A tryptophan at the very end of the target chain marked one edge of the binding site, which also took in a short strand rich in glutamates and a hydrophobic helix face. The target was a bacterial PIN domain-containing protein, and the binder was a 126-residue nanobody.

Target sequence: MELMLDNNIVLDHIQRREPFYELSRRACLLGIVGEANTYISVSMLTDLFYLLRKDFGSNGAQAMLENNLSFLKLVSVTPEDAQVALRARWNDFEDCLVARCAEKIGADYIVTRNVKDFAASKVEAVTPEELFARLEQQGFIYEEIDW

Starting nanobody: QVQLQESGGGLVQAGGSLRLSCAASGNTDSIKNVGWYRQAPGKERELVASILGRILAYYADSVKGRFTISRDNAKNTVYLQMNSLKPEDTAVYYCAAAARFLNPRDISSEDAYDYWGQGTQVTVSS

This is the structural model for those sequences.
């Protein structure tokens, strides 16, 4: 299962952002334990650094991002990707780049708190709650089995 | 390097319960996923339930709500609790294990499982 994660899902996990923490953590946990492949684009790293730097400084933010790359797979953003996204004329260009990256990796879902932002995406966008509901429909139940 | 041994099969009346056990021995630290397959006479082997790793469990539609997969870490044993048994559940049940975490796309592929038990017969009489 291939999951493109929105920045807010990653931030919810890293910063324990209530009330979103528990469900966003579960989506990230699938990548952490290797039961899914979880992805962010390279362009999302700059946004994450900007937001984390405010609280943790430059060295702290970079260390946190490096640790999270153990489970977050990076998707390159090419000049072609930028040109495709600009021609698409989405209201939010950055979200269009995320959707383009999701297509490139053959993502099953884009995981986001704001599914409406991805309404024009070819890859289905779901909230963490919707992700686990879709998994349950496929027979997969979240249990946190301790080994 | 890993051996799996099923137990707990037998004859039971419809509506009854059984608990299957899959005891692992050998290099058990290498095991990342454990599942239960079954094969009825004249049918293909099917995945019944699986623990993917640490947080997801899979159940086939035919057994949802009736079967529960669980693990006892102290005993290196995976269980399949089978409640409300039906004659259609009559099959040989196989424990299977993978040396890697399985993606939901791969869970039902027999080729993804590195180790197999010998099977245990479950017979549900009407």
């Amino acid at each position: 299962m291939e999951l493109m994660l929105d920045n807010n899902i990653v931030l919810d996990h890293i910063q324990r952002r209530e009330p979103f923490y528990e469900l966003s953590r579960r989506a990230c946990l699938l990548g952490i334990v290797g039961e899914a492949n979880t992805y962010i684009s390279v362009s999302m790293l700059t946004d994450l650094f900007y937001l984390l730097r405010k609280d943790f400084g430059s060295n702290g933010a970079q260390a946190m991002l490096e640790n999270n790359l153990s489970f977050l797979k990076l998707v390159s953003v090419t000049p072609e990707d930028a040109q495709v996204a600009l021609r698409a004329r989405w209201n939010d260009f950055e979200d269009c780049l995320v959707a383009r990256c999701a297509e490139k990796i053959g993502a099953d879902y884009i995981v986001t708190r704001n599914v409406k932002d991805f309404a024009a995406s070819k890859v289905e966008a779901v909230t963490p709650e919707e992700l686990f509901a879709r998994l349950e429909q496929q027979g997969f139940i979240y249990e946190e089995i301790d080994w | 390097q890993v051996q799996l041994q099923e137990s707990g099969g037998g004859l039971v009346q419809a509506g009854g319960s059984l608990r299957l056990s899959c005891a692992a021995s050998g290099n058990t630290d290498s095991i990342k996923n454990v599942g239960w397959y079954r094969q009825a006479p004249g049918k293909e082997r099917e995945l019944v339930a699986s623990i993917l790793g640490r947080i997801l469990a899979y159940y086939a539609d035919s057994v949802k709500g009736r079967f529960t997969i669980s693990r006892d870490n102290a005993k290196n044993t995976v269980y399949l609790q089978m409640n409300s048994l039906k004659p259609e559940d009559t099959a040989v049940y196989y424990c299977a294990a993978a040396a890697r975490f399985l993606n939901p796309r791969d869970i039902s592929s027999e080729d993804a499982y590195d180790y197999w038990g010998q099977g245990t017969q479950v017979t549900v009489s009407s």

Residues were numbered sequentially along each chain, without an antibody numbering scheme. All structures and changes in binding came from computational prediction, and none was measured.

The nanobody's CDR2 initially ran alongside target residues G139 to I145, pairing backbone to backbone, and also hydrogen-bonded to target E35. CDR3 lay against target M1 and F140. Each mutant was compared with the parent sequence, meaning the best design up to that point.

R54G removed a CDR2 side chain that lay against target V33 and W147. Relative to the parent sequence, it did not appreciably alter the predicted association. Glycine lost both contacts but kept the backbone hydrogen bonds to target E35 and I145, suggesting that the main chain did the important work here. The substitution was not kept.

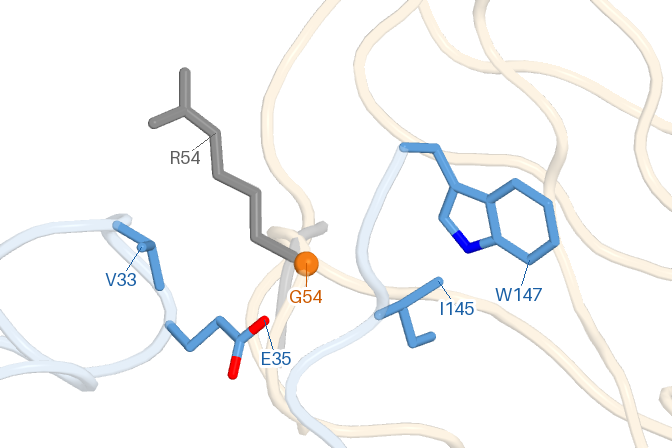
R54G beside target V33, E35, I145 and W147, with the old side chain in gray, the new one in orange and target residues in blue. Here and below, any dashes link polar atoms that lie close in one sampled model; the description keeps to bonds found in a majority of the models.

L52E replaced a CDR2 leucine that rested on target E35 and F140. For predicted binding, it was highly detrimental, and it was dropped. The mutant could not be placed reliably on the target. A carboxylate here probably both repelled E35 and deprived F140 of a hydrophobic partner.

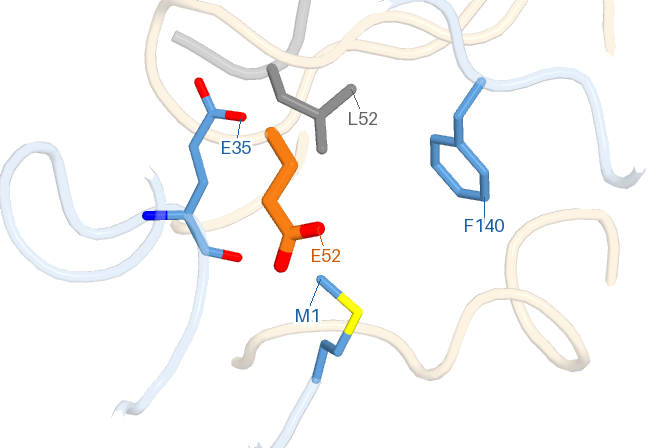
L52E with target M1, E35 and F140.

L56Y and Y59S were combined in CDR2. Binder L56 had touched target L30, L135 and Y142 and hydrogen-bonded to E35, while Y59 had paired with the backbone of target G139 and covered I141. The substitutions sharply reduced predicted affinity and were discarded. No dependable complex emerged. Tyrosine may have crowded the leucine's space, or serine may have left I141 uncovered.

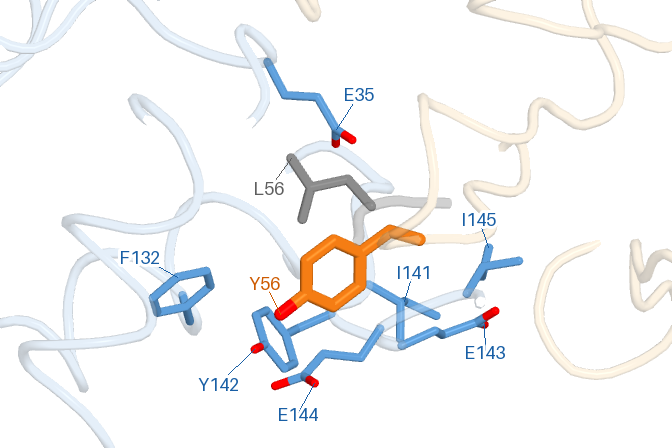
L56Y, overlaid on the parent's pose, near target E35, F132 and I141 to I145.

The next mutant carried I55D and A57I. Binder I55 had nestled among target L29, L30, V33, Y142 and E144, and A57 had paired with the backbone of target I141. In the model, the pair left the binder far worse at binding, and it was set aside. The binding mode became uncertain. An aspartate among hydrophobic groups and near target glutamates was a plausible cause, although A57I could have contributed.

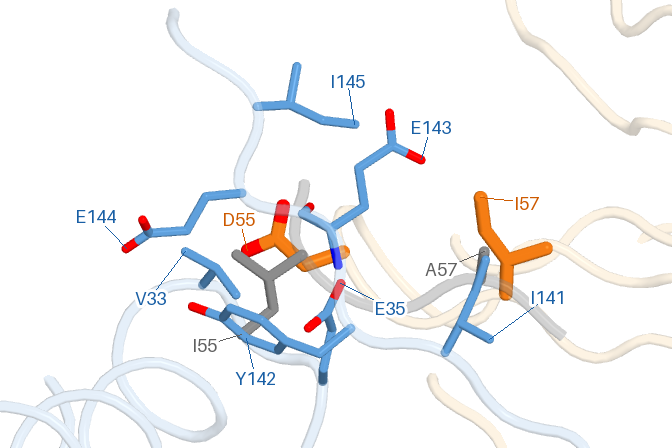
I55D and A57I with target V33, E35 and I141 to I145.

L52W and G53D changed the leucine lying on target E35 and F140 and a glycine with backbone hydrogen bonds to target E35 and W147. For this mutant, the predicted association was strongly disfavored relative to the parent sequence, which was retained. The model settled on no clear arrangement. The bulky indole, the new negative charge near E35, or both may have been responsible.

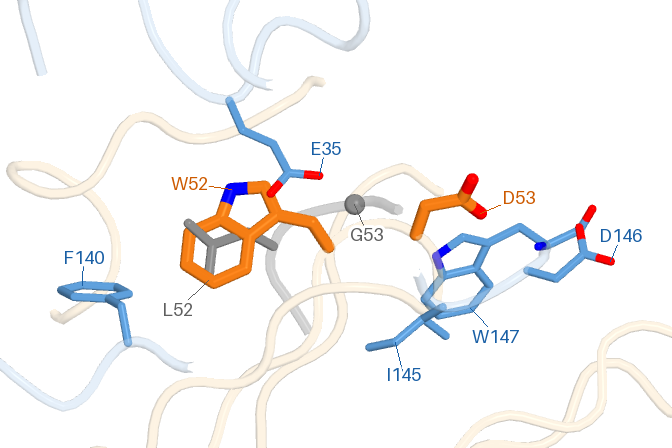
L52W and G53D, overlaid on the parent's pose, near target E35, F140 and W147.

Y59F removed the hydroxyl from the tyrosine over target I141, and R105I replaced a CDR3 arginine that formed a salt bridge with target D108. The computed change in binding was a decrease, and neither was kept. The mutant's position on the target was uncertain. Losing the salt bridge offered one explanation, but the hydroxyl's role was not tested separately.

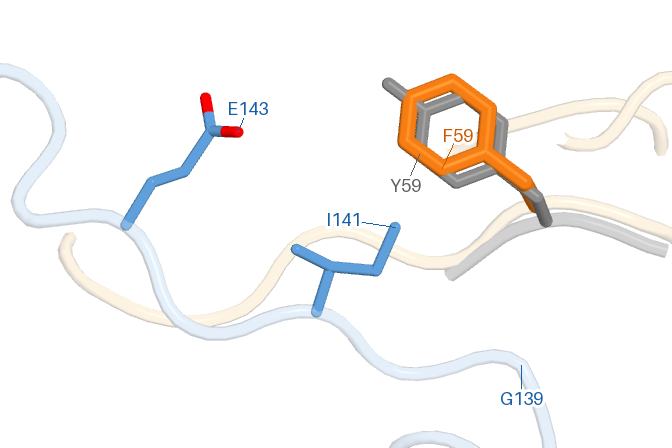
Y59F with target G139, I141 and E143.

P104I replaced a CDR3 proline whose only partner was target F140. Relative to the parent sequence, it strengthened the predicted association. Isoleucine reached target M1 and L135 as well as F140 and made a backbone hydrogen bond with E35, while binder L56 gained contacts with E35 and F140. The larger side chain probably filled the hydrophobic patch better, and isoleucine also has the backbone NH that proline lacks. This mutant became the parent sequence.

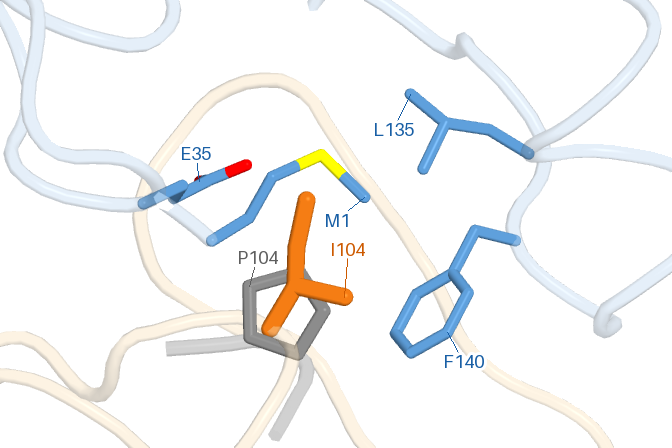
P104I with target M1, E35, L135 and F140.

I55V shortened the isoleucine on target L29, L30 and V33, and N103L replaced a CDR3 asparagine hydrogen-bonded to the backbone of target M1. For modelled binding, the pair was detrimental, and it was not adopted. Valine touched target W147 but no longer reached L29, L30 or E144, and leucine traded the hydrogen bond for contact with target A36. Binder F101 also lost target V33, and binder I104 lost L135. Either the thinner packing or the missing hydrogen bond could have explained the result.

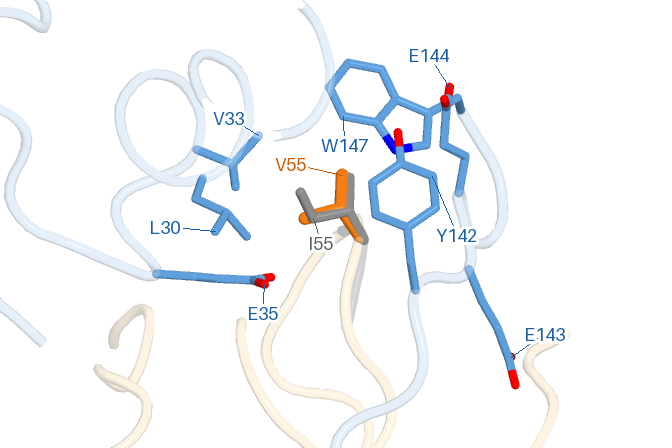
I55V with target L30, V33, E35, Y142 and W147.

L56V shortened the leucine that now contacted target L30, E35, F140 and Y142. The substitution greatly reduced predicted affinity and was dropped. No reliable complex was obtained. Since valine is also hydrophobic, the position seemed to depend on leucine's reach or shape.

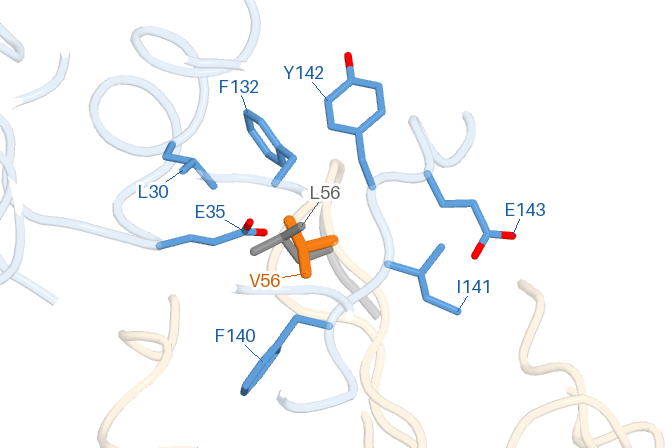
L56V with target L30, E35, F132, F140 and Y142.

L56I changed the same leucine to its isomer, and Y59E replaced the tyrosine over target I141. In the model, they left the binder much worse at binding, so the parent sequence stood. The docking was again uncertain. Isoleucine branches next to the backbone, as valine does, and may have fitted poorly, but a glutamate facing an acidic strand could also have been the cause.

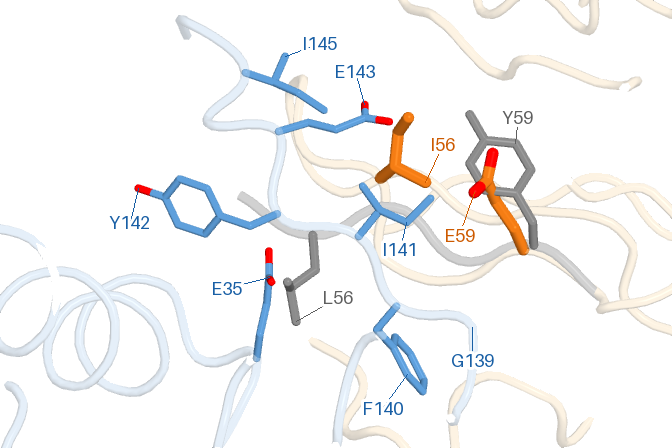
L56I and Y59E, overlaid on the parent's pose, near target E35 and G139 to E143.

I55L and A57R changed the isoleucine on the target's hydrophobic helix face and the alanine paired with target I141. For this mutant, the predicted association was strongly favored over the parent sequence. Leucine kept the isoleucine's partners and added packing against target E35. Arginine kept the backbone pairing, formed a salt bridge with target E143 and touched I145. Both a closer fit and a complementary charge may have helped, and their shares could not be separated. Both substitutions were carried forward.

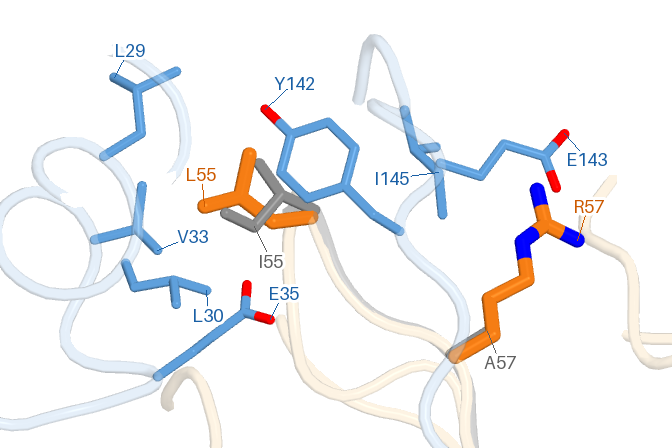
I55L and A57R with target L29, L30, V33, E35, Y142, E143 and I145.

N33S altered a CDR1 residue with no consistent target contact, and F101P replaced a CDR3 phenylalanine resting on target V33. The computed change in binding was an increase, and this mutant became the parent sequence. Serine only grazed target W147, and proline only grazed V33 and E35, so the contacts did not explain the gain.

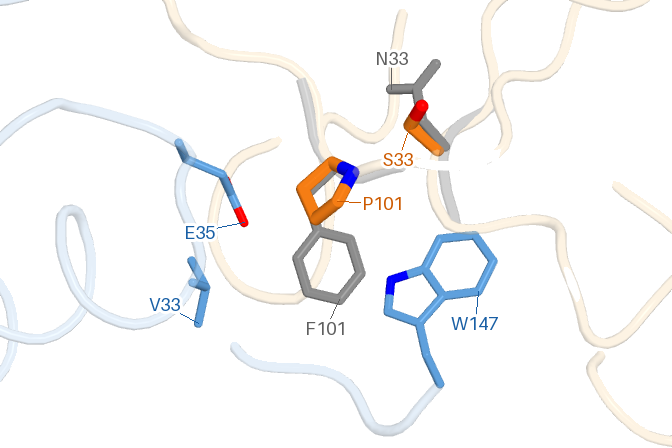
N33S and F101P with target V33, E35 and W147.

G53F added a ring where glycine had lightly brushed target E35, I145 and W147. Relative to the parent sequence, it left the predicted association about the same. Phenylalanine lay against target V33, E35 and W147 and hydrogen-bonded to E35 through its backbone, while binder V34 lost contact with W147. There was apparently room for bulk here but little to gain from it, and glycine stayed.

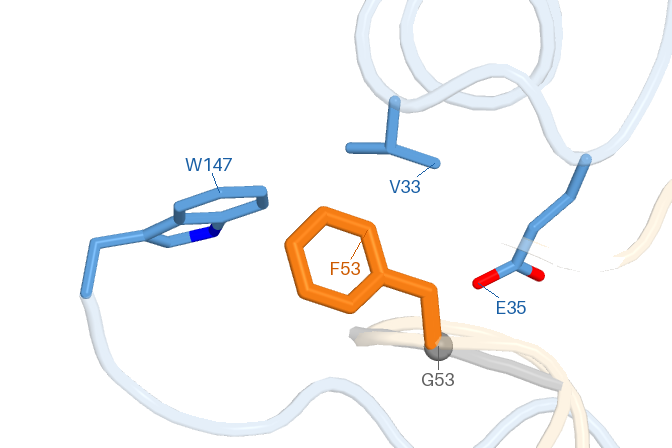
G53F with target V33, E35 and W147.

Y58H replaced a CDR2 tyrosine lying on target G139 and F140, and L102I changed a CDR3 leucine that just reached target G34 and E35. For predicted binding, the pair was neutral, and it was not kept. Histidine preserved the packing and added a hydrogen bond to the backbone of target Q138, while isoleucine remained peripheral. A smaller ring appeared able to cover the same surface.

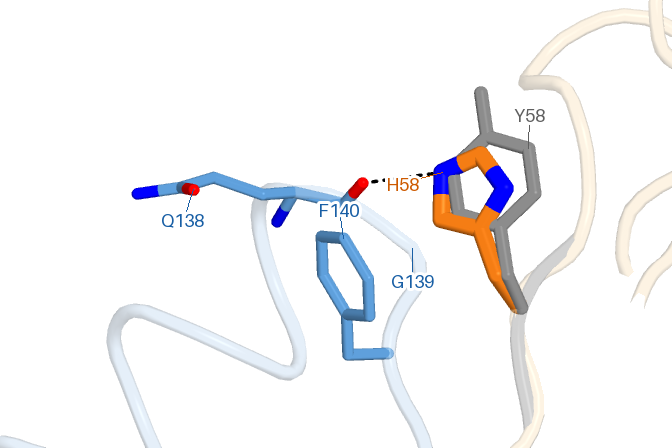
Y58H with target Q138, G139 and F140.

R54Y replaced the arginine that touched target W147 and bonded through its backbone to target E35 and I145. The substitution was roughly neutral with respect to predicted affinity and was not adopted. Tyrosine kept those interactions and added target V33, while binder V34 lost W147. As with glycine, the result suggested that the backbone mattered more than the side chain.

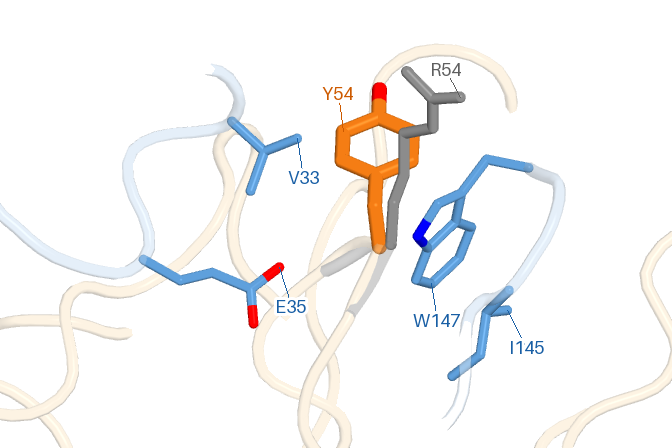
R54Y with target V33, E35, I145 and W147.

Y58W enlarged the ring over target G139 and F140. In the model, it left the binder no better or worse at binding, and tyrosine was retained. Tryptophan kept the packing and, like histidine, hydrogen-bonded to the backbone of target Q138. That bond may have been worth little at a position open to water.

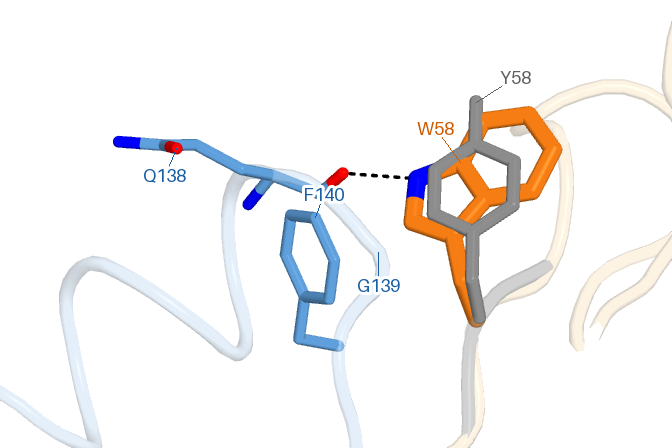
Y58W with target Q138, G139 and F140.

The best design overall carried N33S, I55L, A57R, F101P and P104I. It was predicted to bind far better than the starting nanobody, with a confidently modelled interface.

Final nanobody: QVQLQESGGGLVQAGGSLRLSCAASGNTDSIKSVGWYRQAPGKERELVASILGRLLRYYADSVKGRFTISRDNAKNTVYLQMNSLKPEDTAVYYCAAAARPLNIRDISSEDAYDYWGQGTQVTVSS

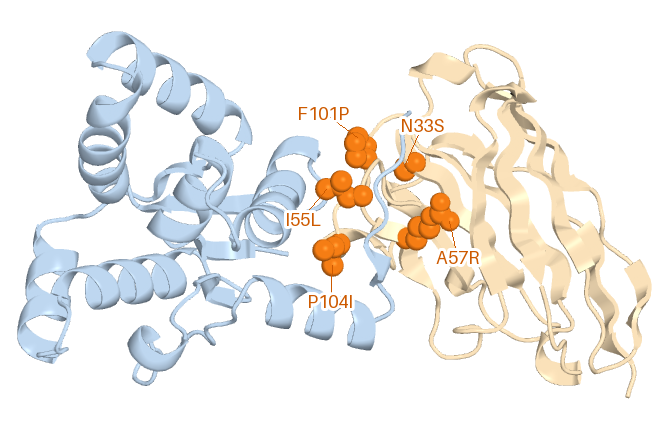
The final complex, with the target in pale blue, the binder in pale orange and side chains that differ from the start as orange spheres.

The predictions favored a CDR2 backbone paired with target G139, I141, E143 and I145 and hydrogen-bonded to E35. Hydrophobic side chains carried the core: binder L52 on target F140, binder L55 and L56 around target L30 and Y142, and binder I104 among target M1, L135 and F140. The best design also faced the acidic surface with arginines, binder R57 meeting target E143 and R105 meeting E2, though neither was tested alone. Binder Y59 and N103 seemed worth preserving, but were only ever changed alongside other residues. Positions 53, 54 and 58 were more permissive, and extra contacts there brought no predicted gain. The clearest things to avoid were glutamate at 52 and valine at 56. More tentatively, the predictions disfavored any replacement of L56, a shorter side chain at 55, and acidic residues at 53, 55 or 59.